Designing an antibody Fv against an archaeal RNA-binding protein

The target, an archaeal RNA-binding protein or one domain of it: MTEHELKTWPDAFKAVWEGDKRYELRKDDRGFKVGDRLDLREWDPDTEAYLGRRIVAQVVYITRAGEFPGLQEGFCIMALQHCIRFSGG

The starting antibody Fv: VH: EVHLVESGGALVKPGGSLKLSCAASGFTFSTAVMSWVRQTPDKRLEWVATILSNGGVTYYPDSVKGQFTISRDNAKNTLYLQMSSLKSEDTAMYYCSIEDLFGMVYWGQGTSVTVSS VL: DVLMTQTPLSLPVSLGDQASISCKSSQSFGPDVEFIEIEWYLQKPGQSPKLLVYKGSNRASGVPDRFSGSGSGTDFTLKISRVEAEDLGTYYCFQNLFDNNAFGGGTKLEIK

Structure prediction before any mutation:
């Protein structure tokens, strides 16, 4: 089991934090596997800084390029559950 | 309509083995996260195994790791629990359950396992 | 393994009383943990457990609004604002993190 740190833009981060979004669409560049954890870190692209919040979630299912015609080669969709929210203070 | 039916519970001697089954219908079995939970005679609930949708990822508490094996046959819509080296503390009602986005929403009725000399 | 410490073990009430059940995870997530997603279950005599609350504070379908879940860090509470006869049974909290799961020891809610 591997934990992957991912910069997550504020709008997408908020959606996961509030429970509205339970997936991540990412480049398939880290060897993501079912059972891995994602450490989603709120990161502002305008200031290029972490904002302090993070979410740890478990990957329960992956759709990879080639399994669905609309998914661009080199990308995957990861279904997430069991989120832990960390506020950083 | 979701249905889960456990079977295979029996009276066994200490050191024995038993394989439980959970027949599932009414949902897409192959994508579901499934678990076994047992209830001991003192009414405590104990999680004993979880299996992810692909069947290659399984989790156990230390108390049953190496003793119990969870598996699934997605073609038969059936979940299994292989139990070995059974001890008196394994006496319980064994439930299968399905986790969805909200938790373990669907539970079977349970199958009873008694380990006694 | 994780220990979920649930209190009280027995909670005698009169109908219409408020009830409160506590649950604490033994797992450390560090000082900056804000919230973990735990579940609450009710088991009535002769029945399988039934989900009441998920993600710490969300009521499952068909669960009355007199049930409320809350928590901070690793400490969680289930409250029932006005107990009714249909609420009687044993309540369990559950930490569900796949590889680090545990139920609390249970709280029997019963009429005094």
């Amino acid at each position: 089991m591997t934990e992957h740190e991912l910069k997550t833009w504020p709008d997408a981060f908020k959606a996961v934090w509030e429970g509205d979004k339970r997936y991540e669409l990412r480049k398939d560049d880290r060897g993501f596997k079912v059972g891995d954890r994602l450490d989603l870190r709120e990161w502002d692209p305008d200031t290029e800084a972490y904002l302090g919040r993070r979410i740890v979630a478990q990957v329960v299912y992956i759709t990879r390029a080639g399994e669905f015609p609309g998914l661009q080669e080199g990308f995957c969709i990861m279904a997430l559950q069991h989120c832990i929210r960390f506020s950083g203070g | 309509e979701v249905h889960l039916v456990e079977s295979g519970g029996a009276l066994v001697k200490p050191g024995g083995s038993l394989k439980l089954s959970c027949a599932a219908s009414g949902f897409t079995f192959s994508t579901a996260v499934m678990s076994w939970v047992r209830q001991t005679p003192d009414k405590r609930l104990e999680w004993v195994a979880t299996i992810l949708s692909n069947g290659g990822v399984t989790y156990y508490p230390d108390s049953v790791k190496g003793q119990f094996t969870i598996s699934r046959d997605n073609a038969k819509n059936t979940l299994y629990l292989q139990m070995s080296s059974l001890k008196s503390e394994d006496t319980a009602m064994y439930y299968c359950s399905i986790e969805d986005l909200f938790g373990m929403v669907y539970w079977g009725q349970g199958t009873s396992v008694t380990v006694s000399s | 393994d994780v220990l979920m410490t649930q209190t009280p073990l027995s909670l005698p009430v009169s109908l219409g009383d408020q009830a409160s059940i506590s649950c604490k995870s033994s797992q450390s997530f560090g000082p900056d943990v804000e919230f973990i997603e735990i579940e609450w279950y009710l088991q009535k005599p002769g029945q399988s457990p039934k989900l009441l609350v998920y993600k710490g504070s969300n009521r499952a379908s068909g669960v009355p609004d007199r049930f409320s879940g809350s928590g901070s860090g690793t400490d969680f509470t289930l409250k029932i604002s006005r107990v009714e006869a249909e609420d009687l049974g044993t309540y369990y909290c559950f930490q569900n993190l796949f590889d680090n799961n545990a139920f609390g020891g249970g709280t029997k809610l019963e009429i005094k």

The site is mostly β-strand. The starting light chain lies along target residues C83 to S87, pairing backbone to backbone at R85 and S87 and covering hydrophobic I84 and F86. The heavy chain reaches V34 and H82. Antibody residues carry the prefix H: (heavy) or L: (light) and are numbered sequentially along each chain; unprefixed residues are the target's.

Every structure and binding outcome here is computed, not measured. Each candidate is compared with the baseline, the best design so far.

The first candidate combines H:T31→N and L:F35→E. H:T31 has no stable contact, while L:F35 bonds to R85 through its backbone and rests against it. The pair is predicted to destabilize the complex, so the starting design remains the baseline. No reliable binding arrangement emerges. Glutamate might seem a natural partner for arginine, but it may sacrifice useful nonpolar contact; the heavy-chain change could also be responsible.

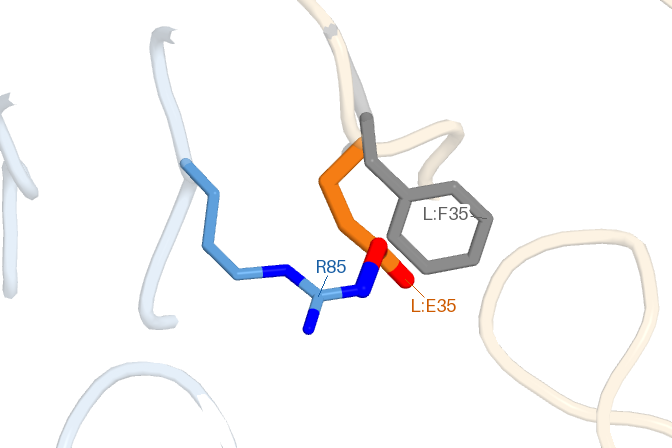
L:F35→E beside target R85, with the old side chain gray, the new one orange and the target blue. The close-ups each come from a single predicted structure, whose polar contacts are dashed; the text goes by what most predictions agree on, which may be fewer bonds.

L:E34→S shortens a CDR-L1 residue that pairs with the R85 backbone and touches S87. Predicted affinity is lower, and the substitution is dropped. The model cannot place this antibody with certainty. Serine can make the same backbone bonds, so glutamate's reach or charge probably matters.

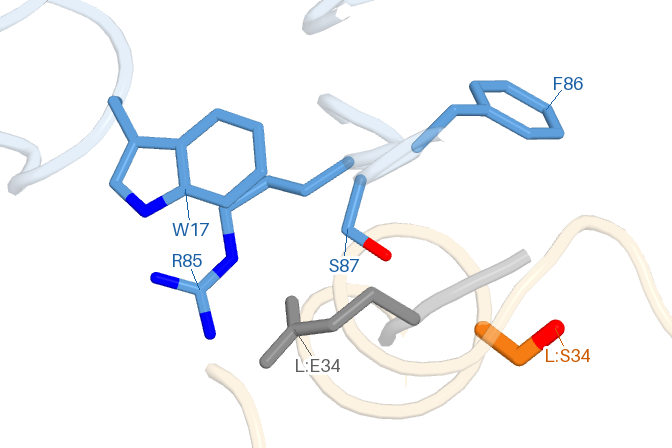
L:E34→S laid onto the earlier pose, near W17, R85, F86 and S87.

Next come H:D100→N, at a residue grazing Q81, and L:F35→M, at the ring against R85. Together they are expected to help, and this becomes the baseline. The asparagine stays peripheral, methionine keeps both R85 interactions, and L:E34 now leans on R85 too. A flexible nonpolar chain may fit the arginine's stem well, though removing the heavy-chain charge could contribute.

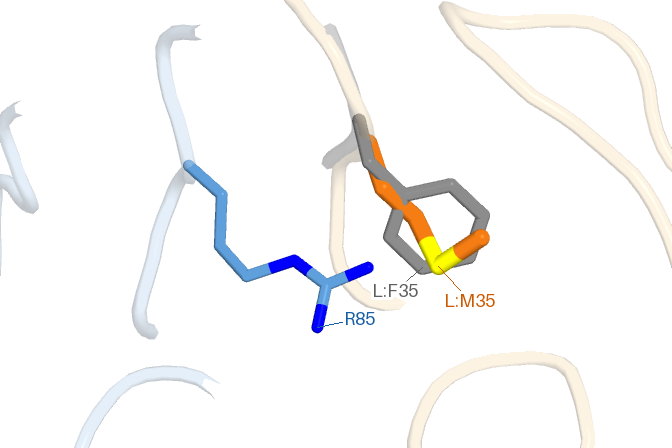
L:F35→M beside R85.

H:V33→S, H:L52→K and L:E37→D arrive together. H:V33 touches V60 and H:L52 touches V34, while L:E37 forms a salt bridge with R22, contacts H82 and C83, and bonds to the C83 backbone. Predicted affinity falls sharply, leaving the baseline unchanged. The docking becomes uncertain. Polar groups probably suit the two target valines poorly, and aspartate may be too short for the glutamate's bonds.

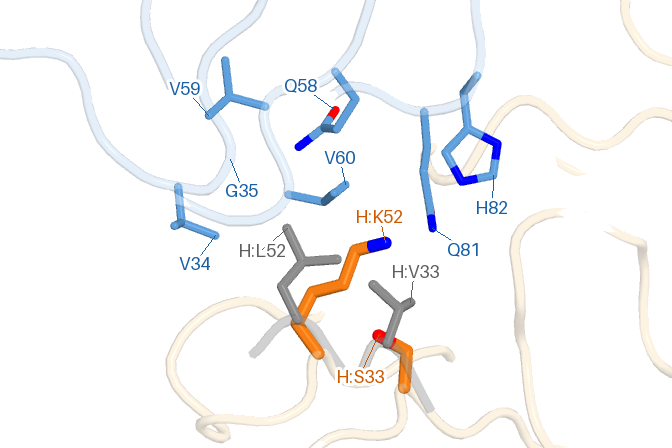
H:L52→K and H:V33→S among target residues including V34, G35 and V60.

Another candidate makes H:E99→D, H:L101→Q and L:N96→I. H:E99 and L:N96 each hydrogen-bond to H82, and H:L101 lies against R22 and Q81. The combination is predicted to stabilize the complex greatly, and all three carry forward. Isoleucine now sits against H82 and L:F98 gains I84. Yet the aspartate has no consistent partner in this model, the glutamine only brushes C83, and losses include the L:E37 salt bridge and an L:D32 bond to S87. Better nonpolar contact around H82 and I84 may contribute, but the contacts do not explain so large a gain.

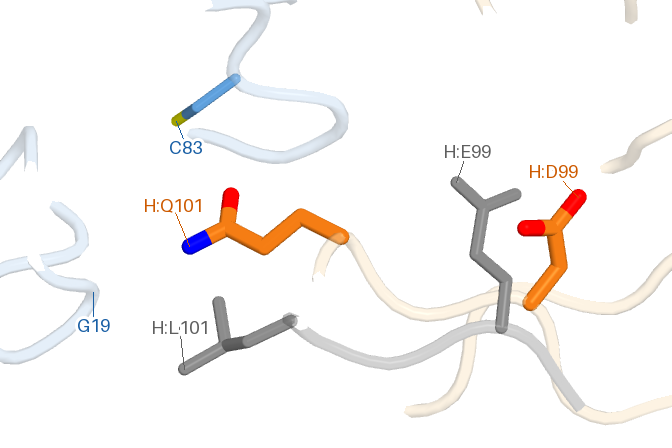
H:L101→Q and H:E99→D near G19 and C83, with the old binder laid onto the new pose.

The following set is H:S53→F, H:F102→I and L:I36→V. H:S53 hydrogen-bonds to Q81, H:F102 skims E18, G19 and R22, and L:I36 has no lasting target contact. These are expected to hurt badly and are discarded. No dependable pose results. Phenylalanine may crowd the serine's small, polar spot, although the other substitutions could disturb the loops.

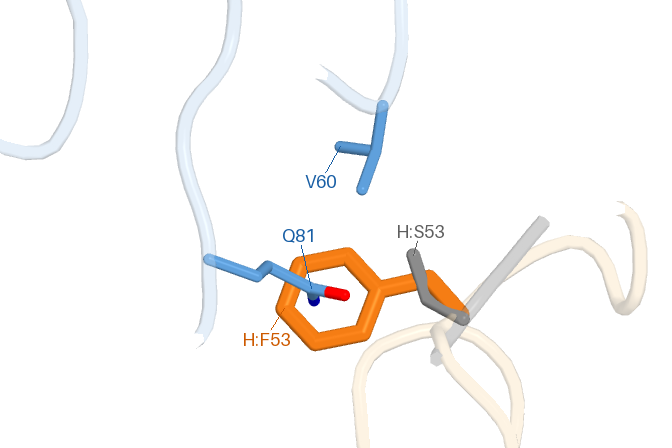
H:S53→F laid onto the earlier pose, near V60 and Q81.

H:Y59→F alters a tyrosine that bonds to Q58 and touches H82, and L:L97→W enlarges a leucine on I84. The candidate has lower predicted affinity and is set aside. Phenylalanine contacts Q58 and H82 without the hydrogen bond, and tryptophan covers I84 and F86. H:Q101 gains a backbone bond to R85, but L:F98 loses contact with H82. The added surface apparently fails to repay these losses.

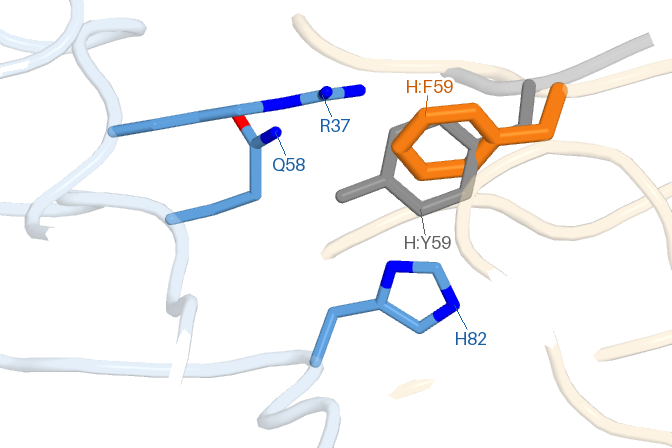
H:Y59→F near R37, Q58 and H82.

H:F102→L changes the ring skimming E18, G19 and R22. With it comes L:F98→V, at a residue that touches R37, V56, H82 and I84 and bonds to H82 through its backbone. The pair is predicted to destabilize the complex, so the baseline stands. Leucine remains marginal. Valine keeps V56, I84 and the backbone bond and adds F86, but no longer lies against R37 or H82, perhaps because it is too small to span them.

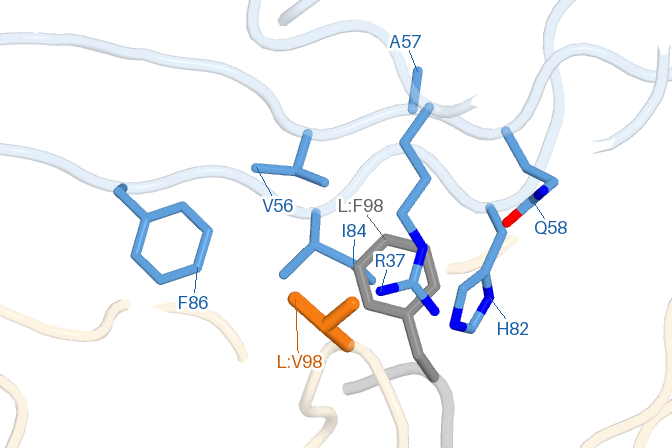
L:F98→V among R37, V56, H82, I84 and F86.

H:S53→T adds a methyl group to the CDR-H2 serine bonded to Q81. This is expected to help, and it joins the baseline. Threonine bonds instead to the V60 backbone and nestles against Y61, while H:Y59 adds contact with Q58. The likely advantage is a compact side chain offering both a hydroxyl and some nonpolar surface.

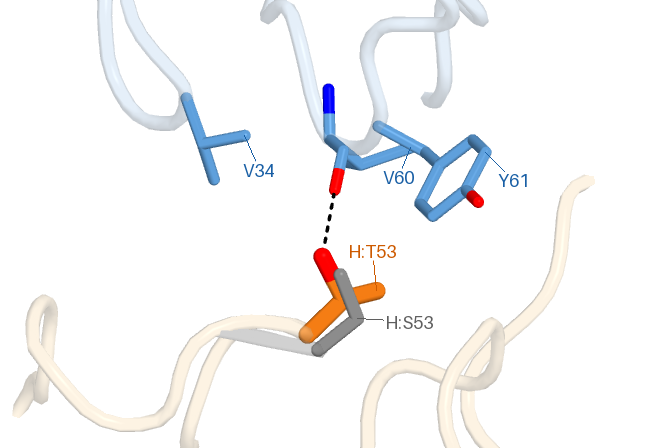
H:S53→T near V34, V60 and Y61, with the old binder laid onto the new pose.

L:D32→S, L:E34→I and L:D99→W replace three acids. L:D32 bonds to S87 and touches G88. L:E34 contacts W17 and R85 to S87 and forms a salt bridge with R85, as L:D99 does with R37. Predicted affinity is far lower, and none is kept. Backbone pairing survives and tryptophan rests on R37, but both salt bridges vanish, and L:K55 now sits near the like charge of R85. H:D99 and L:E37 also lose bonds to Q81 and H82, respectively. Lost charge complementarity is a plausible cause.

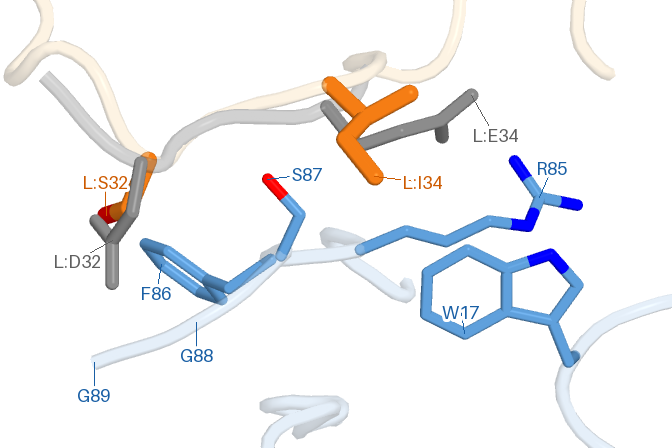
L:E34→I and L:D32→S near W17 and the stretch from R85 to G89.

H:D99→I replaces the CDR-H3 aspartate, which in the current baseline hydrogen-bonds to Q81 and H82. This substitution alone is predicted to destabilize the complex severely and is rejected. The antibody has no clear placement. Isoleucine's side chain cannot accept hydrogen bonds, which suggests this spot needs a polar partner.

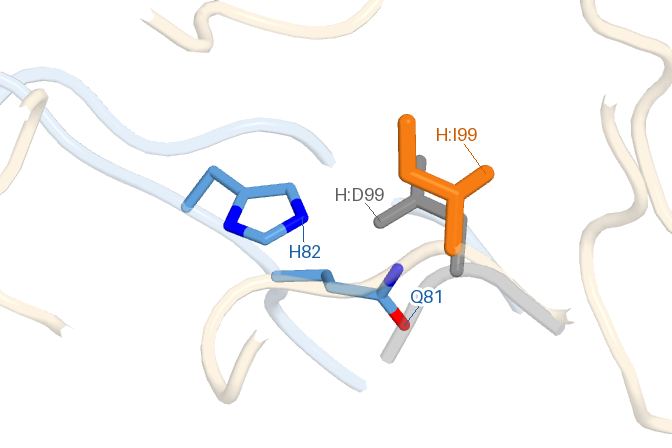
H:D99→I laid onto the earlier pose, beside Q81 and H82.

L:L97→M and L:F98→Y change neighbors in CDR-L3. The leucine touches I84, and the phenylalanine now spans R37, V56 to Q58 and H82 to I84. The pair is expected to hurt, and the baseline holds. Methionine retains I84. Tyrosine bonds to the V56 backbone but loses H82 and C83, while H:D99 loses a bond to Q81. Accommodating the hydroxyl may pull the ring out of place.

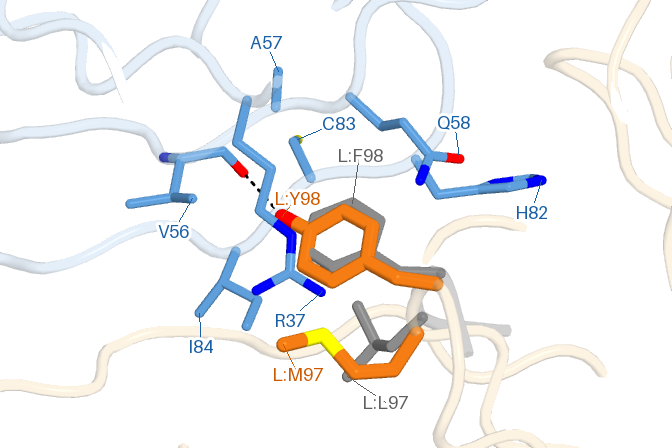
L:F98→Y and L:L97→M among R37, V56 to Q58 and H82 to I84.

In the heavy chain, H:V57→Y, H:Y59→H and H:N100→L alter residues that respectively touch G35, bond to Q58 and graze Q81 and H82. Predicted affinity drops steeply, so these are left behind. The new tyrosine adds M1, leucine stays peripheral and H:Q101 gains Q81, but histidine has no stable contact and H:D99 loses a Q81 bond. As with phenylalanine at H:59, losing the Q58 bond may be part of the cost.

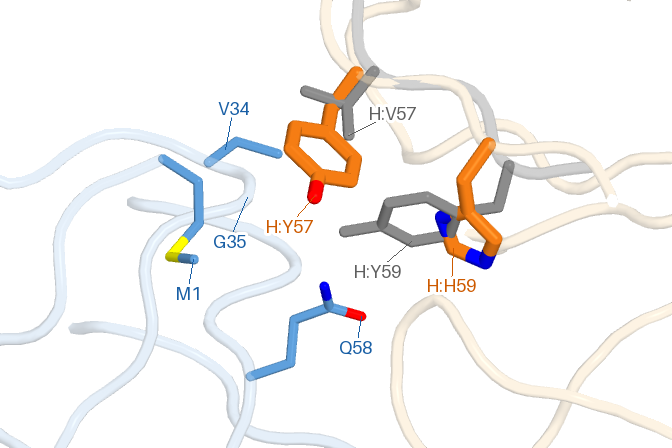
H:V57→Y and H:Y59→H near M1, V34, G35 and Q58.

H:N100→R changes that peripheral asparagine, and L:F98→L replaces the ring bridging two target strands. They are predicted to destabilize the complex and are not adopted. Arginine still only brushes Q81 and H82, while leucine keeps just Q58. L:E37 gains contact with C83, but H:Y59 loses some with Q58 and H:D99 loses a Q81 bond. Leucine probably cannot match the ring's breadth.

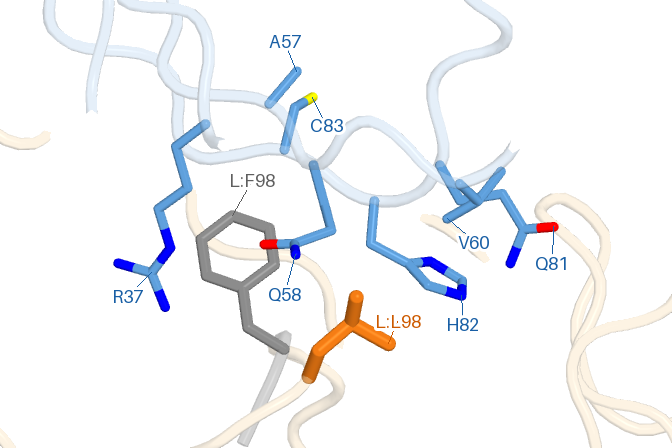
L:F98→L among target residues including R37, Q58 and H82.

H:V33→W enlarges the valine against V60, while L:F98→T shrinks the same broadly contacting ring. This is expected to hurt greatly, and the baseline stays. The predicted arrangement is unreliable. Crowding at one position and a gap at the other are both plausible.

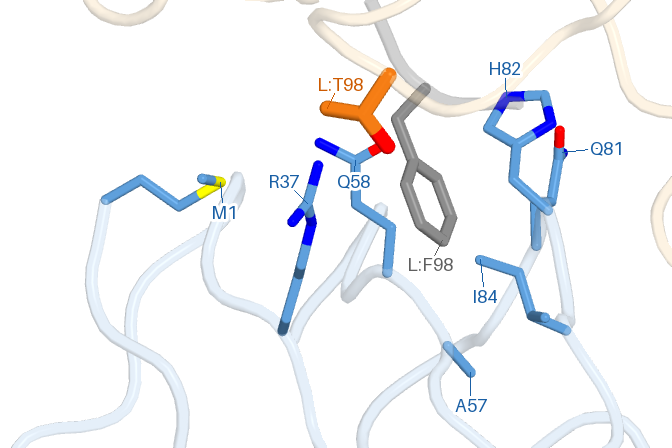
L:F98→T among target residues including R37, Q58, H82 and I84.

The best design is therefore the baseline that acquired H:S53→T, and it also carries H:E99→D, H:D100→N, H:L101→Q, L:F35→M and L:N96→I. Its interface is confidently modelled, and its predicted affinity is far higher than the starting design's.

Its sequence: VH: EVHLVESGGALVKPGGSLKLSCAASGFTFSTAVMSWVRQTPDKRLEWVATILTNGGVTYYPDSVKGQFTISRDNAKNTLYLQMSSLKSEDTAMYYCSIDNQFGMVYWGQGTSVTVSS VL: DVLMTQTPLSLPVSLGDQASISCKSSQSFGPDVEMIEIEWYLQKPGQSPKLLVYKGSNRASGVPDRFSGSGSGTDFTLKISRVEAEDLGTYYCFQILFDNNAFGGGTKLEIK

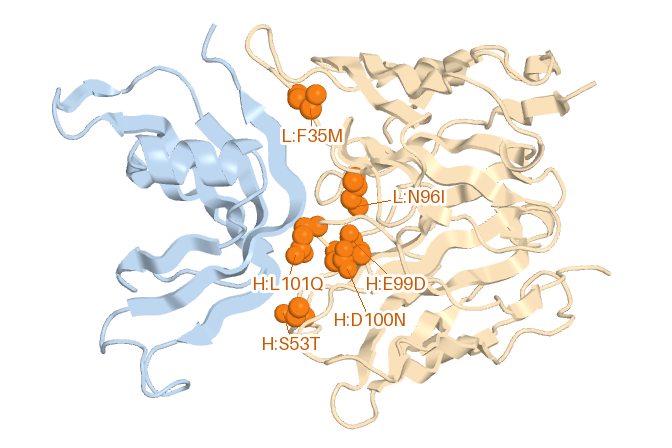
The whole final complex, with the target pale blue, the binder pale orange and side chains that differ from the start as orange spheres.

For this target, the predictions favor CDR-L1 backbone pairing with R85 and S87, and acids at L:34 and L:99 facing R85 and R37. They favor nonpolar cover from L:M35 on R85, L:I96 on H82, L:L97 on I84, and H:V33 and H:L52 on V60 and V34, with phenylalanine at L:98 bridging the strands. Hydrogen bonds come from H:T53 to the V60 backbone, H:Y59 to Q58, H:D99 to Q81 and H82, and L:E37 to H82 and the C83 backbone.

The predictions argue against stripping those acids, shrinking or hydroxylating L:F98, and trading established hydrogen bonds for bulk. The evidence is most direct for glutamate at L:34, threonine at H:53 and aspartate at H:99, where substitutions are tested alone; the other preferences are inferred from contacts and combined changes.